# Fitting a minibinder to a pRiA4b Orf3-like domain

The surface covered by this binder was mostly loop, with a short stretch of strand and some helix, and it mixed acidic side chains with exposed hydrophobic ones. It belonged to a plasmid pRiA4b Orf3-like domain-containing protein from Oxalobacteraceae. All structures and effects here came from computation, and none from experiment.

The target: MCIVFLSWREKVMSGIFTLSIECVGGRYLKAPYQFVIEAPVELTLGDLASRILEMVDFDGDHLDEFYLANGLRGKRTWFTPDGEWDEDDAHVMDLQLSVVFPLPKHKMLYYFYDVGASWCFQISKRGKETKSQPEIDYPCIVSETGVKPKEFGDGEDWD

The starting minibinder, 88 residues long: MSRVYFDVDGRVYPVDLTPRERAVLDRQLERMGVEVPERPGDPIPLSPSNQMDVAYLLLRFRNRASDEHVLARLRRQGNPAEILGLED

This is the structural model for those sequences.
Amino acid sequence: MCIVFLSWREKVMSGIFTLSIECVGGRYLKAPYQFVIEAPVELTLGDLASRILEMVDFDGDHLDEFYLANGLRGKRTWFTPDGEWDEDDAHVMDLQLSVVFPLPKHKMLYYFYDVGASWCFQISKRGKETKSQPEIDYPCIVSETGVKPKEFGDGEDWD
Amino acid sequence: MSRVYFDVDGRVYPVDLTPRERAVLDRQLERMGVEVPERPGDPIPLSPSNQMDVAYLLLRFRNRASDEHVLARLRRQGNPAEILGLED
């Protein structure tokens, strides 16, 4: 009997989504900013939120939520609390990317953070699902362009 | 209904929430890092930075719509305590 050592890690071929994340709004947003992330399709929206905030070095101590809209100023549709997550008994932050994508036609996915500053990030999926590679720790940043926004601006008081 | 109390600048505001609204509030308070008192009747203290976030949630619960007009109203007013203490 040959010993077949199964690395459960090598046997699991997670799908990978490539997501473009662009900062499209915020009180202190002064320059274009976006980055591209490769993420397992099982990544939750809560995990994605944490990665976005980590990437831009925001404190993460404010209200945040995901929503769908047909543009930055479009009518917002929330996954909660109006019953969508009740059907699945899942919190929006627990939804996996494989459940979220593909988005409904003409809808875009936004991440909103901090009501006062109204930081808003548009999340779009690029291309088709790919295979994970064993040597890569996912999620991983593929590219970053522009100037990182400063959560509190330059610290100047205008009041 | 579940009654919660907020302490805003030394004033206490009672708010009645459905169980679902309370669950949403509790999750957001946790994400904001706000410590909820152990006793259910004790007011939850809100710092100035937290007041805007909570006022937004309460307006959203009451209006059943969370759109740009709610956000524009909050930006225009700049006084979340007035929103927290709203009576018709």
């Amino acid at each position: 009997m040959c010993i077949v050592f199964l690395s459960w890690r090598e046997k699991v071929m997670s799908g990978i989504f490539t997501l473009s994340i662009e900062c499209v709004g915020g009180r202190y947003l002064k320059a274009p900013y976006q980055f591209v992330i490769e993420a397992p399709v099982e990544l939750t929206l809560g995990d994605l939120a944490s990665r976005i905030l980590e990437m831009v070095d925001f404190d993460g101590d404010h209200l945040d939520e995901f929503y769908l809209a047909n543009g930055l100023r479009g009518k917002r549709t929330w996954f909660t609390p109006d019953g969508e997550w009740d059907e699945d008994d899942a919190h929006v932050m627990d939804l996996q990317l494989s459940v979220v994508f593909p988005l409904p036609k003409h809808k875009m996915l936004y991440y909103f953070y901090d009501v006062g500053a109204s930081w808003c990030f548009q999340i779009s999926k690029r291309g088709k699902e790919t295979k994970s590679q064993p040597e890569i720790d996912y999620p991983c940043i593929v590219s970053e362009t522009g100037v990182k926004p400063k959560e509190f601006g330059d610290g100047e008081d205008w009041d | 209904m579940s009654r919660v109390y907020f302490d805003v600048d030394g004033r206490v505001y009672p708010v009645d929430l459905t169980p679902r609204e309370r669950a949403v509030l509790d999750r957001q308070l946790e994400r904001m890092g706000v410590e909820v008192p152990e006793r259910p009747g004790d007011p939850i203290p809100l710092s100035p930075s937290n007041q805007m976030d909570v006022a937004y949630l309460l307006l959203r619960f009451r209006n059943r719509a969370s759109d740009e007009h709610v956000l524009a109203r909050l930006r225009r007013q700049g006084n979340p305590a007035e929103i927290l203490g709203l009576e018709d």

Every substitution was made in the binder, and each mutant was compared with its parent, the best design up to that point.

## 1. Positions 32 and 60

Consider M to H at position 32 with R to I at position 60, which greatly worsened predicted binding. In the parent, M32 on helix 1 lay against target D61, H62 and L63, while R60 on helix 2 formed a salt bridge with target E65 and touched W78. Isoleucine could not supply that charge, but no reliable complex emerged to show which loss mattered.

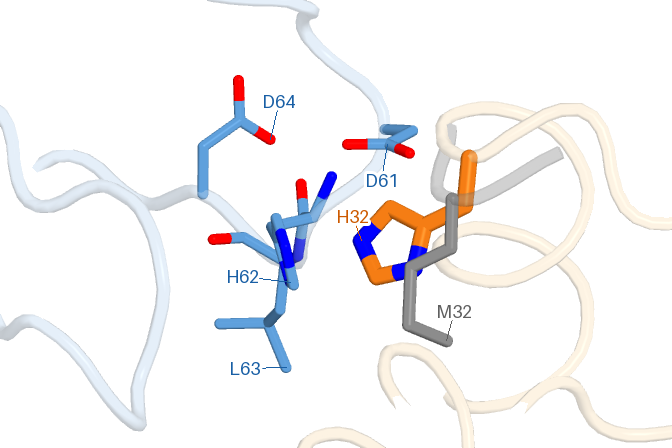
M to H at position 32 near target D61, H62, L63 and D64, with the old side chain gray, the new one orange and the target blue. Dashes in these pictures mark polar contacts in a single prediction; only those that persist from model to model count as bonds in the text.

## 2. Positions 28, 56, 77 and 80

After Q to R at position 28, Y to F at 56, Q to E at 77 and P to F at 80, predicted affinity was higher. Q28 had hydrogen-bonded to the backbone of target D64; arginine instead formed a salt bridge with E65, still touching L63. F56 gave up tyrosine's hydrogen bond to target E65 but stayed against L63 and V115. Positions 77 and 80 made no steady contact before or after.

Giving E65 a charged partner plausibly helped, though no substitution was tested alone. This mutant became the parent.

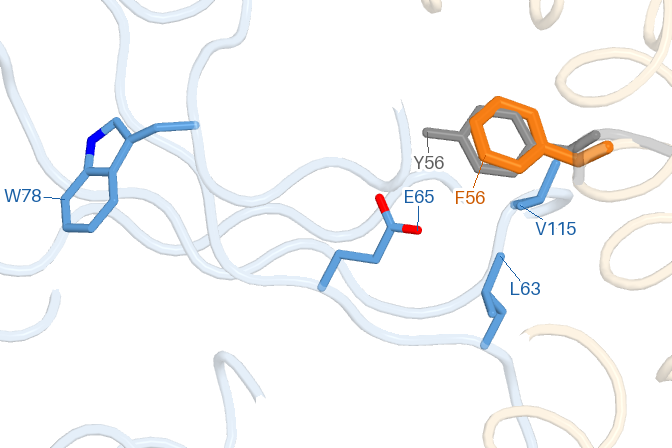
Y to F at position 56, with target L63, E65, W78 and V115.

## 3. Positions 20, 27, 49 and 53

I'd call R to L at position 20, R to D at 27, S to D at 49 and D to A at 53 a heavy loser for predicted binding. No dependable pose was found. Alanine could not replace D53's hydrogen bonds to target H62 and the backbone of L63 and V115, nor leucine R20's salt bridge with target D86. The new aspartates also added negative charge facing an acidic surface.

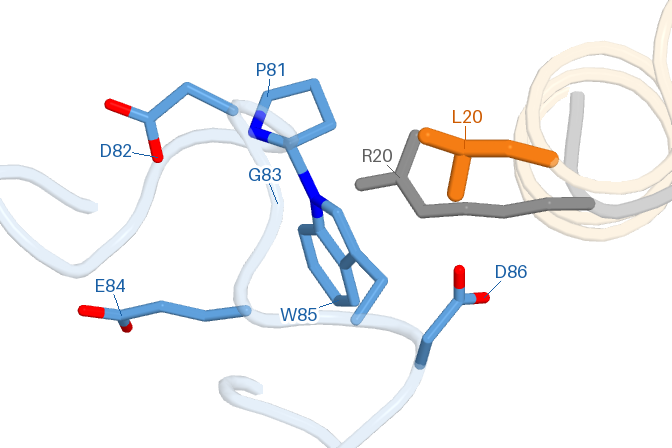
R to L at position 20, laid onto the parent's pose, with target P81 through D86.

## 4. Positions 28, 50, 67 and 77

It seemed that R to F at position 28, N to Q at 50, D to N at 67 and E to H at 77 left predicted affinity far lower. F28 still touched target L63 but lost the salt bridge to E65, and N67 traded a salt bridge with target R76 for contact with W78. The binder shifted, and a new hydrogen bond from Q50 to the backbone of target D61 apparently could not compensate.

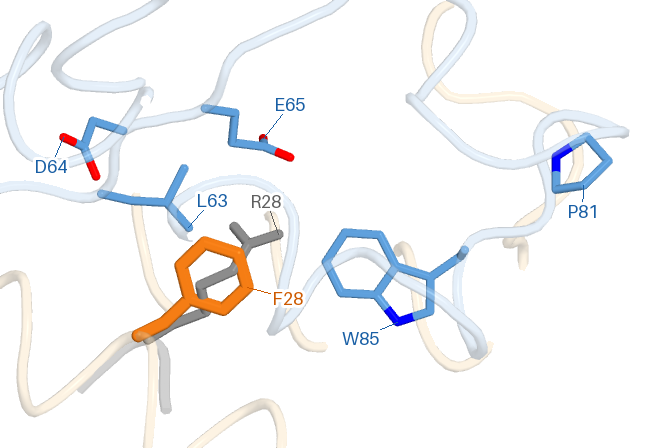
R to F at position 28, with target L63, D64, E65, P81 and W85.

## 5. Positions 56, 67, 68 and 75

When the binder carried F to Q at position 56, D to M at 67, E to L at 68 and R to E at 75, computed affinity fell sharply. The model could not place it with confidence. Glutamine was probably a poor partner for the hydrophobic target L63 and V115. Also removed were the charge that paired D67 with target R76 and the arginine that hydrogen-bonded to target S118.

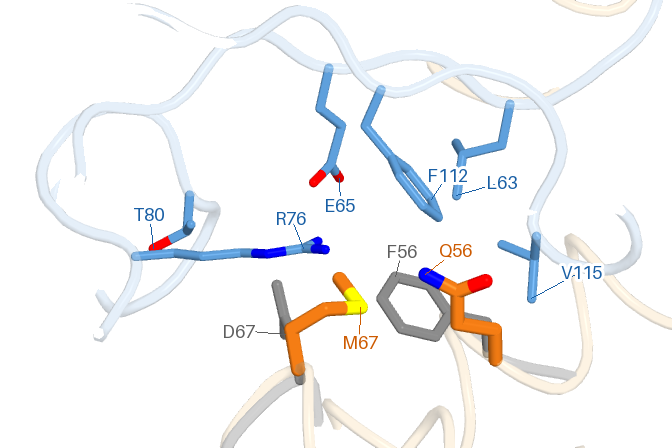
D to M at position 67 and F to Q at 56, laid onto the parent's pose, with target L63, E65, R76 and V115.

## 6. Positions 52 and 75

Consider M to A at position 52 with R to A at 75, which improved predicted binding. M52 had only grazed target V115 and G116, whereas alanine sat against V115. A75 gave up the hydrogen bond to target S118. Nearby, binder E68 took over from D67 in pairing with target R76, and binder H69 met target R73.

Trimming the long side chains may have let helices 2 and 3 settle more comfortably. Both alanines were carried forward into the new parent.

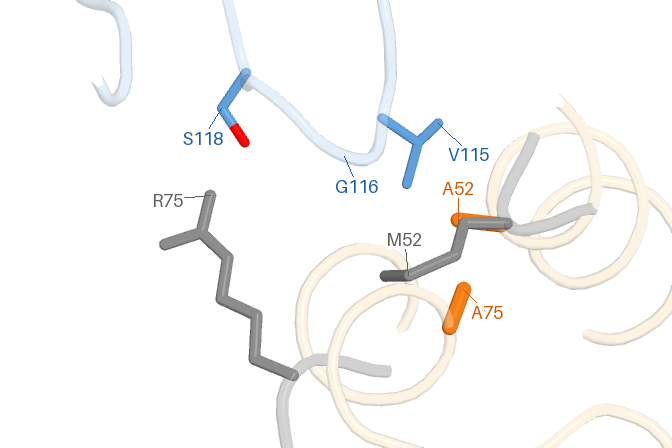
M to A at position 52 and R to A at 75, with target V115, G116 and S118.

## 7. Positions 20, 27, 31 and 52

After R to A at position 20, R to L at 27, R to Y at 31 and A to V at 52, predicted affinity was much lower. L27 and V52 retained their contacts with target A90 and V115, respectively. But the salt bridges from R20 to target E87 and from R31 to target D64 vanished, and the pose shifted. Helix 1 seemed to depend on its positive charge.

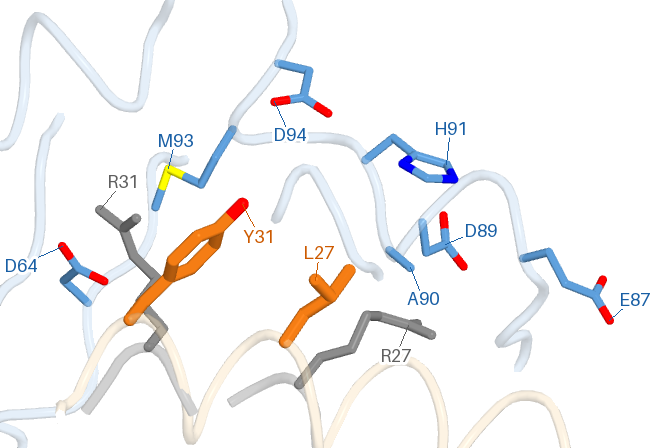
R to Y at position 31 and R to L at 27, with target D64, D89, A90 and M93.

## 8. Positions 27, 50, 56 and 57

I'd call R to D at position 27, N to Q at 50, F to P at 56 and L to M at 57 a major loser in the predictions, which offered no trustworthy complex. F56 and L57 had both covered target L63, and proline probably distorted the helix carrying them. D27 also brought negative charge toward target E87 and D89.

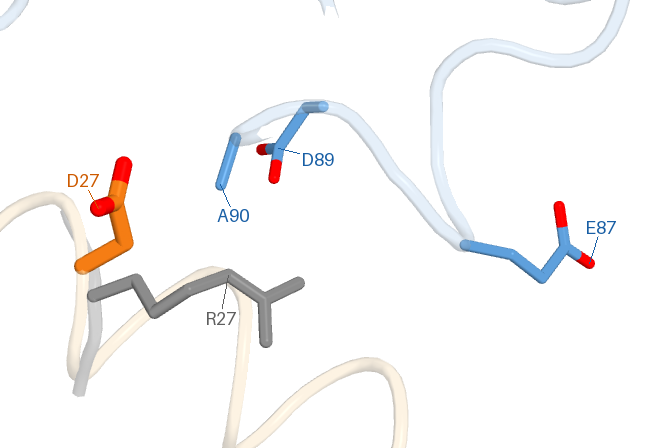
R to D at position 27, laid onto the parent's pose, with target E87, D89 and A90.

## 9. Positions 24, 28, 57 and 60

It appeared that V to R at position 24, R to N at 28, L to V at 57 and R to I at 60 left modelled affinity far lower. The binder adopted a different pose, with V57 still on target L63. R28 and R60 had both formed salt bridges with target E65; now R24 did, while N28 offered a hydrogen bond. An arginine elsewhere was apparently no adequate replacement.

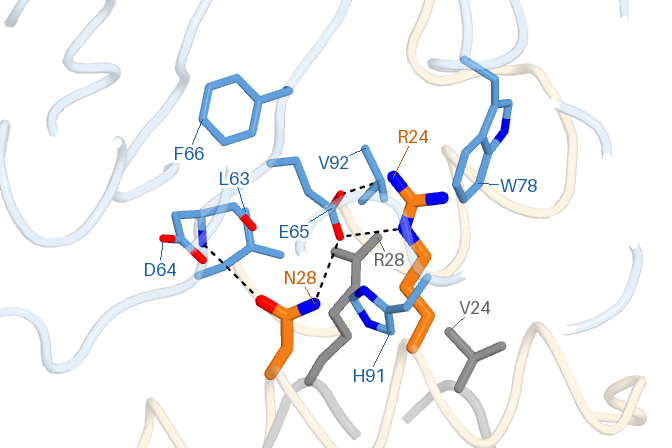
R to N at position 28 and V to R at 24, with target L63, D64, E65 and W78.

## 10. Positions 32 and 60

With M to L at position 32 and R to H at 60, predicted affinity dropped steeply, and no convincing pose remained. Leucine preserved the hydrophobic character that had faced target H62 and L63. Histidine, shorter than arginine and mostly neutral, was the likelier problem beside target E65, though the two effects could not be separated.

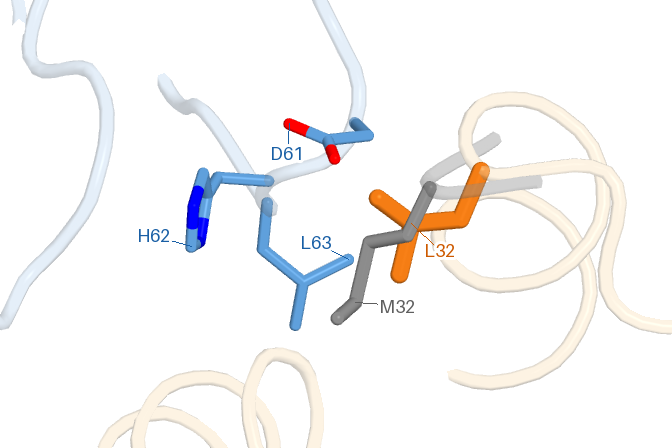
M to L at position 32, with target D61, H62 and L63.

## 11. Positions 20, 27, 56 and 75

Consider R to K at position 20, R to E at 27, F to W at 56 and A to L at 75, which made predicted binding much worse. K20 kept its charge but lost the salt bridge to target E87, E27 only brushed target A90 and M93, and L75 found no steady partner. W56 touched target W78 and V115 but no longer L63. The pose shifted, perhaps partly to accommodate the larger ring.

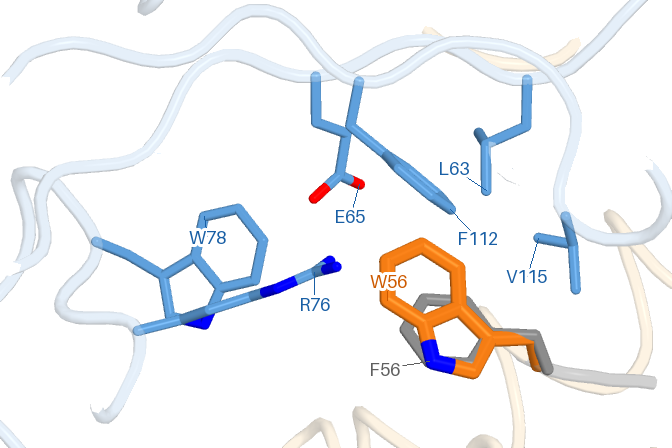
F to W at position 56, with target L63, E65, W78 and V115.

## 12. Positions 27 and 28

After R to K at position 27 and R to M at 28, computed affinity was far lower. K27 still touched target A90 and M28 still touched L63, but the salt bridges from position 28 to target E65 and D89 were gone. Binder R20 and E68 lost theirs too. Hydrophobic contact alone seemed insufficient at 28.

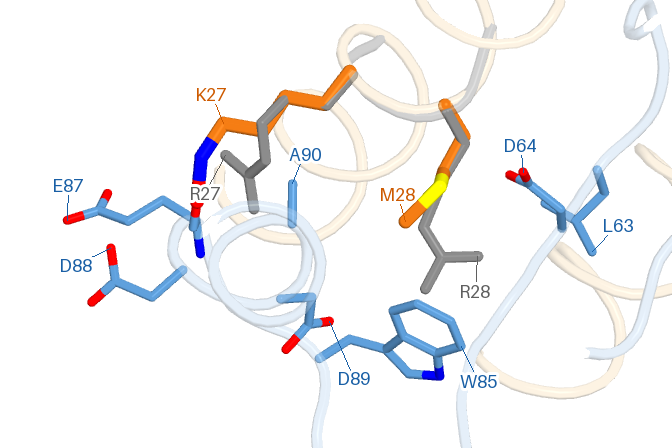
R to M at position 28 and R to K at 27, with target L63, D64, D89 and A90.

## 13. Positions 53 and 56

I'd call D to H at position 53 with F to H at 56 a severe loser for predicted binding. The mutant had no credible placement. Although D53 lay near the like-charged target D114, its compact carboxylate accepted hydrogen bonds that histidine probably could not reproduce. H56 also offered target L63 and V115 a more polar ring.

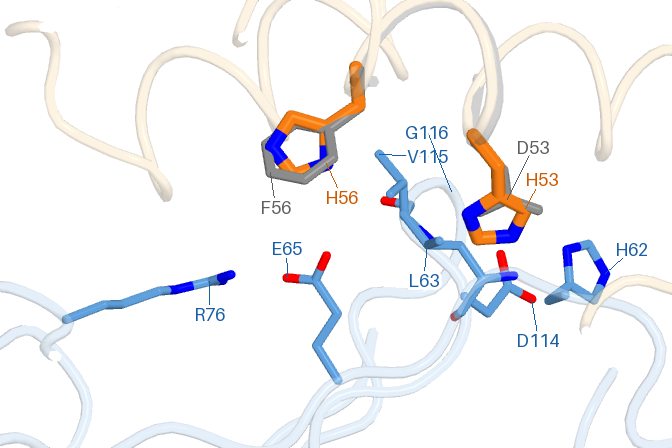
D to H at position 53 and F to H at 56, laid onto the parent's pose, with target H62, L63, D114 and V115.

## 14. Positions 20, 28, 31 and 52

It seemed that R to Y at position 20, R to H at 28, R to L at 31 and A to V at 52 left predicted affinity much lower. The complex could not be modelled reliably. These arginines had paired with target E87, E65, D89 and D64, so losing them probably mattered more than enlarging residue 52.

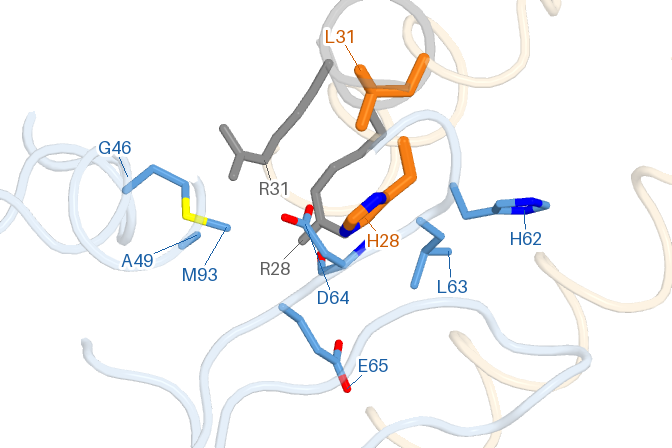
R to H at position 28 and R to L at 31, with target L63, D64, E65 and M93.

## 15. Positions 20, 60, 68 and 69

Once the binder carried R to H at position 20, R to L at 60, E to W at 68 and H to W at 69, expected affinity fell a long way. No firm pose emerged. The substitutions removed charged partners for target E87, E65 and R76. Bulky tryptophan may also have disrupted H69's hydrogen bond to the backbone of target G74.

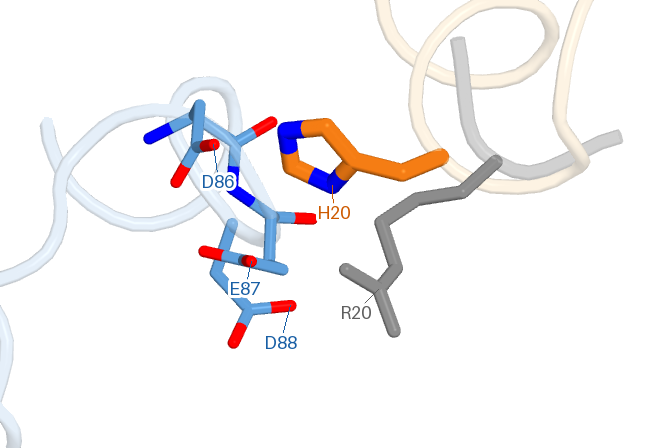
R to H at position 20, laid onto the parent's pose, with target D86, E87 and D88.

## 16. Positions 32 and 60

Consider M to K at position 32 with R to P at 60, which severely worsened predicted binding. The binder's placement was left uncertain. Lysine put a charge where methionine had met target H62 and L63, while proline removed a salt bridge to target E65 and probably strained helix 2.

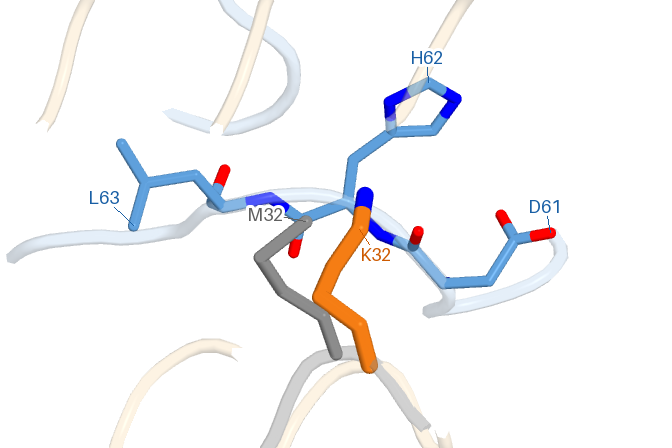
M to K at position 32, laid onto the parent's pose, with target D61, H62 and L63.

## The design and its target

The best design was mutant 6, which combined R28, A52, F56, A75, E77 and F80. It had a confidently modelled interface and was predicted to bind far better than the start.

Its sequence: MSRVYFDVDGRVYPVDLTPRERAVLDRRLERMGVEVPERPGDPIPLSPSNQADVAFLLLRFRNRASDEHVLARLAREGNFAEILGLED

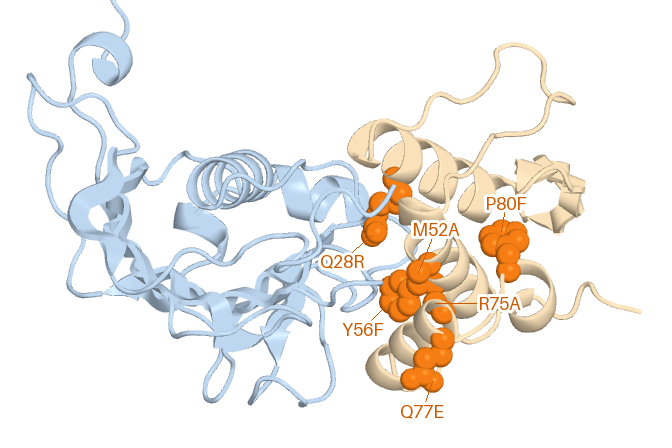
The whole final complex, with the target pale blue, the binder pale orange and side chains differing from the start as orange spheres.

Since substitutions always came in groups, the preferences at single positions remained inferences. The predictions favored hydrophobic cover for target L63 and V115 from binder M32, F56 and L57, with D53 hydrogen-bonding to target H62 and the nearby backbone. Around that core they favored arginines: binder R28 and R60 for target E65, R28 also for D89, R31 for D64 and R20 for E87. On helix 3, binder E68 and H69 complemented the target's basic loop around R73 and R76, while small alanines suited binder positions 52 and 75.

The predictions argued against removing those arginines or D53, adding acids at binder position 27, putting proline in helix 2, or replacing F56 with anything much more polar or bulky.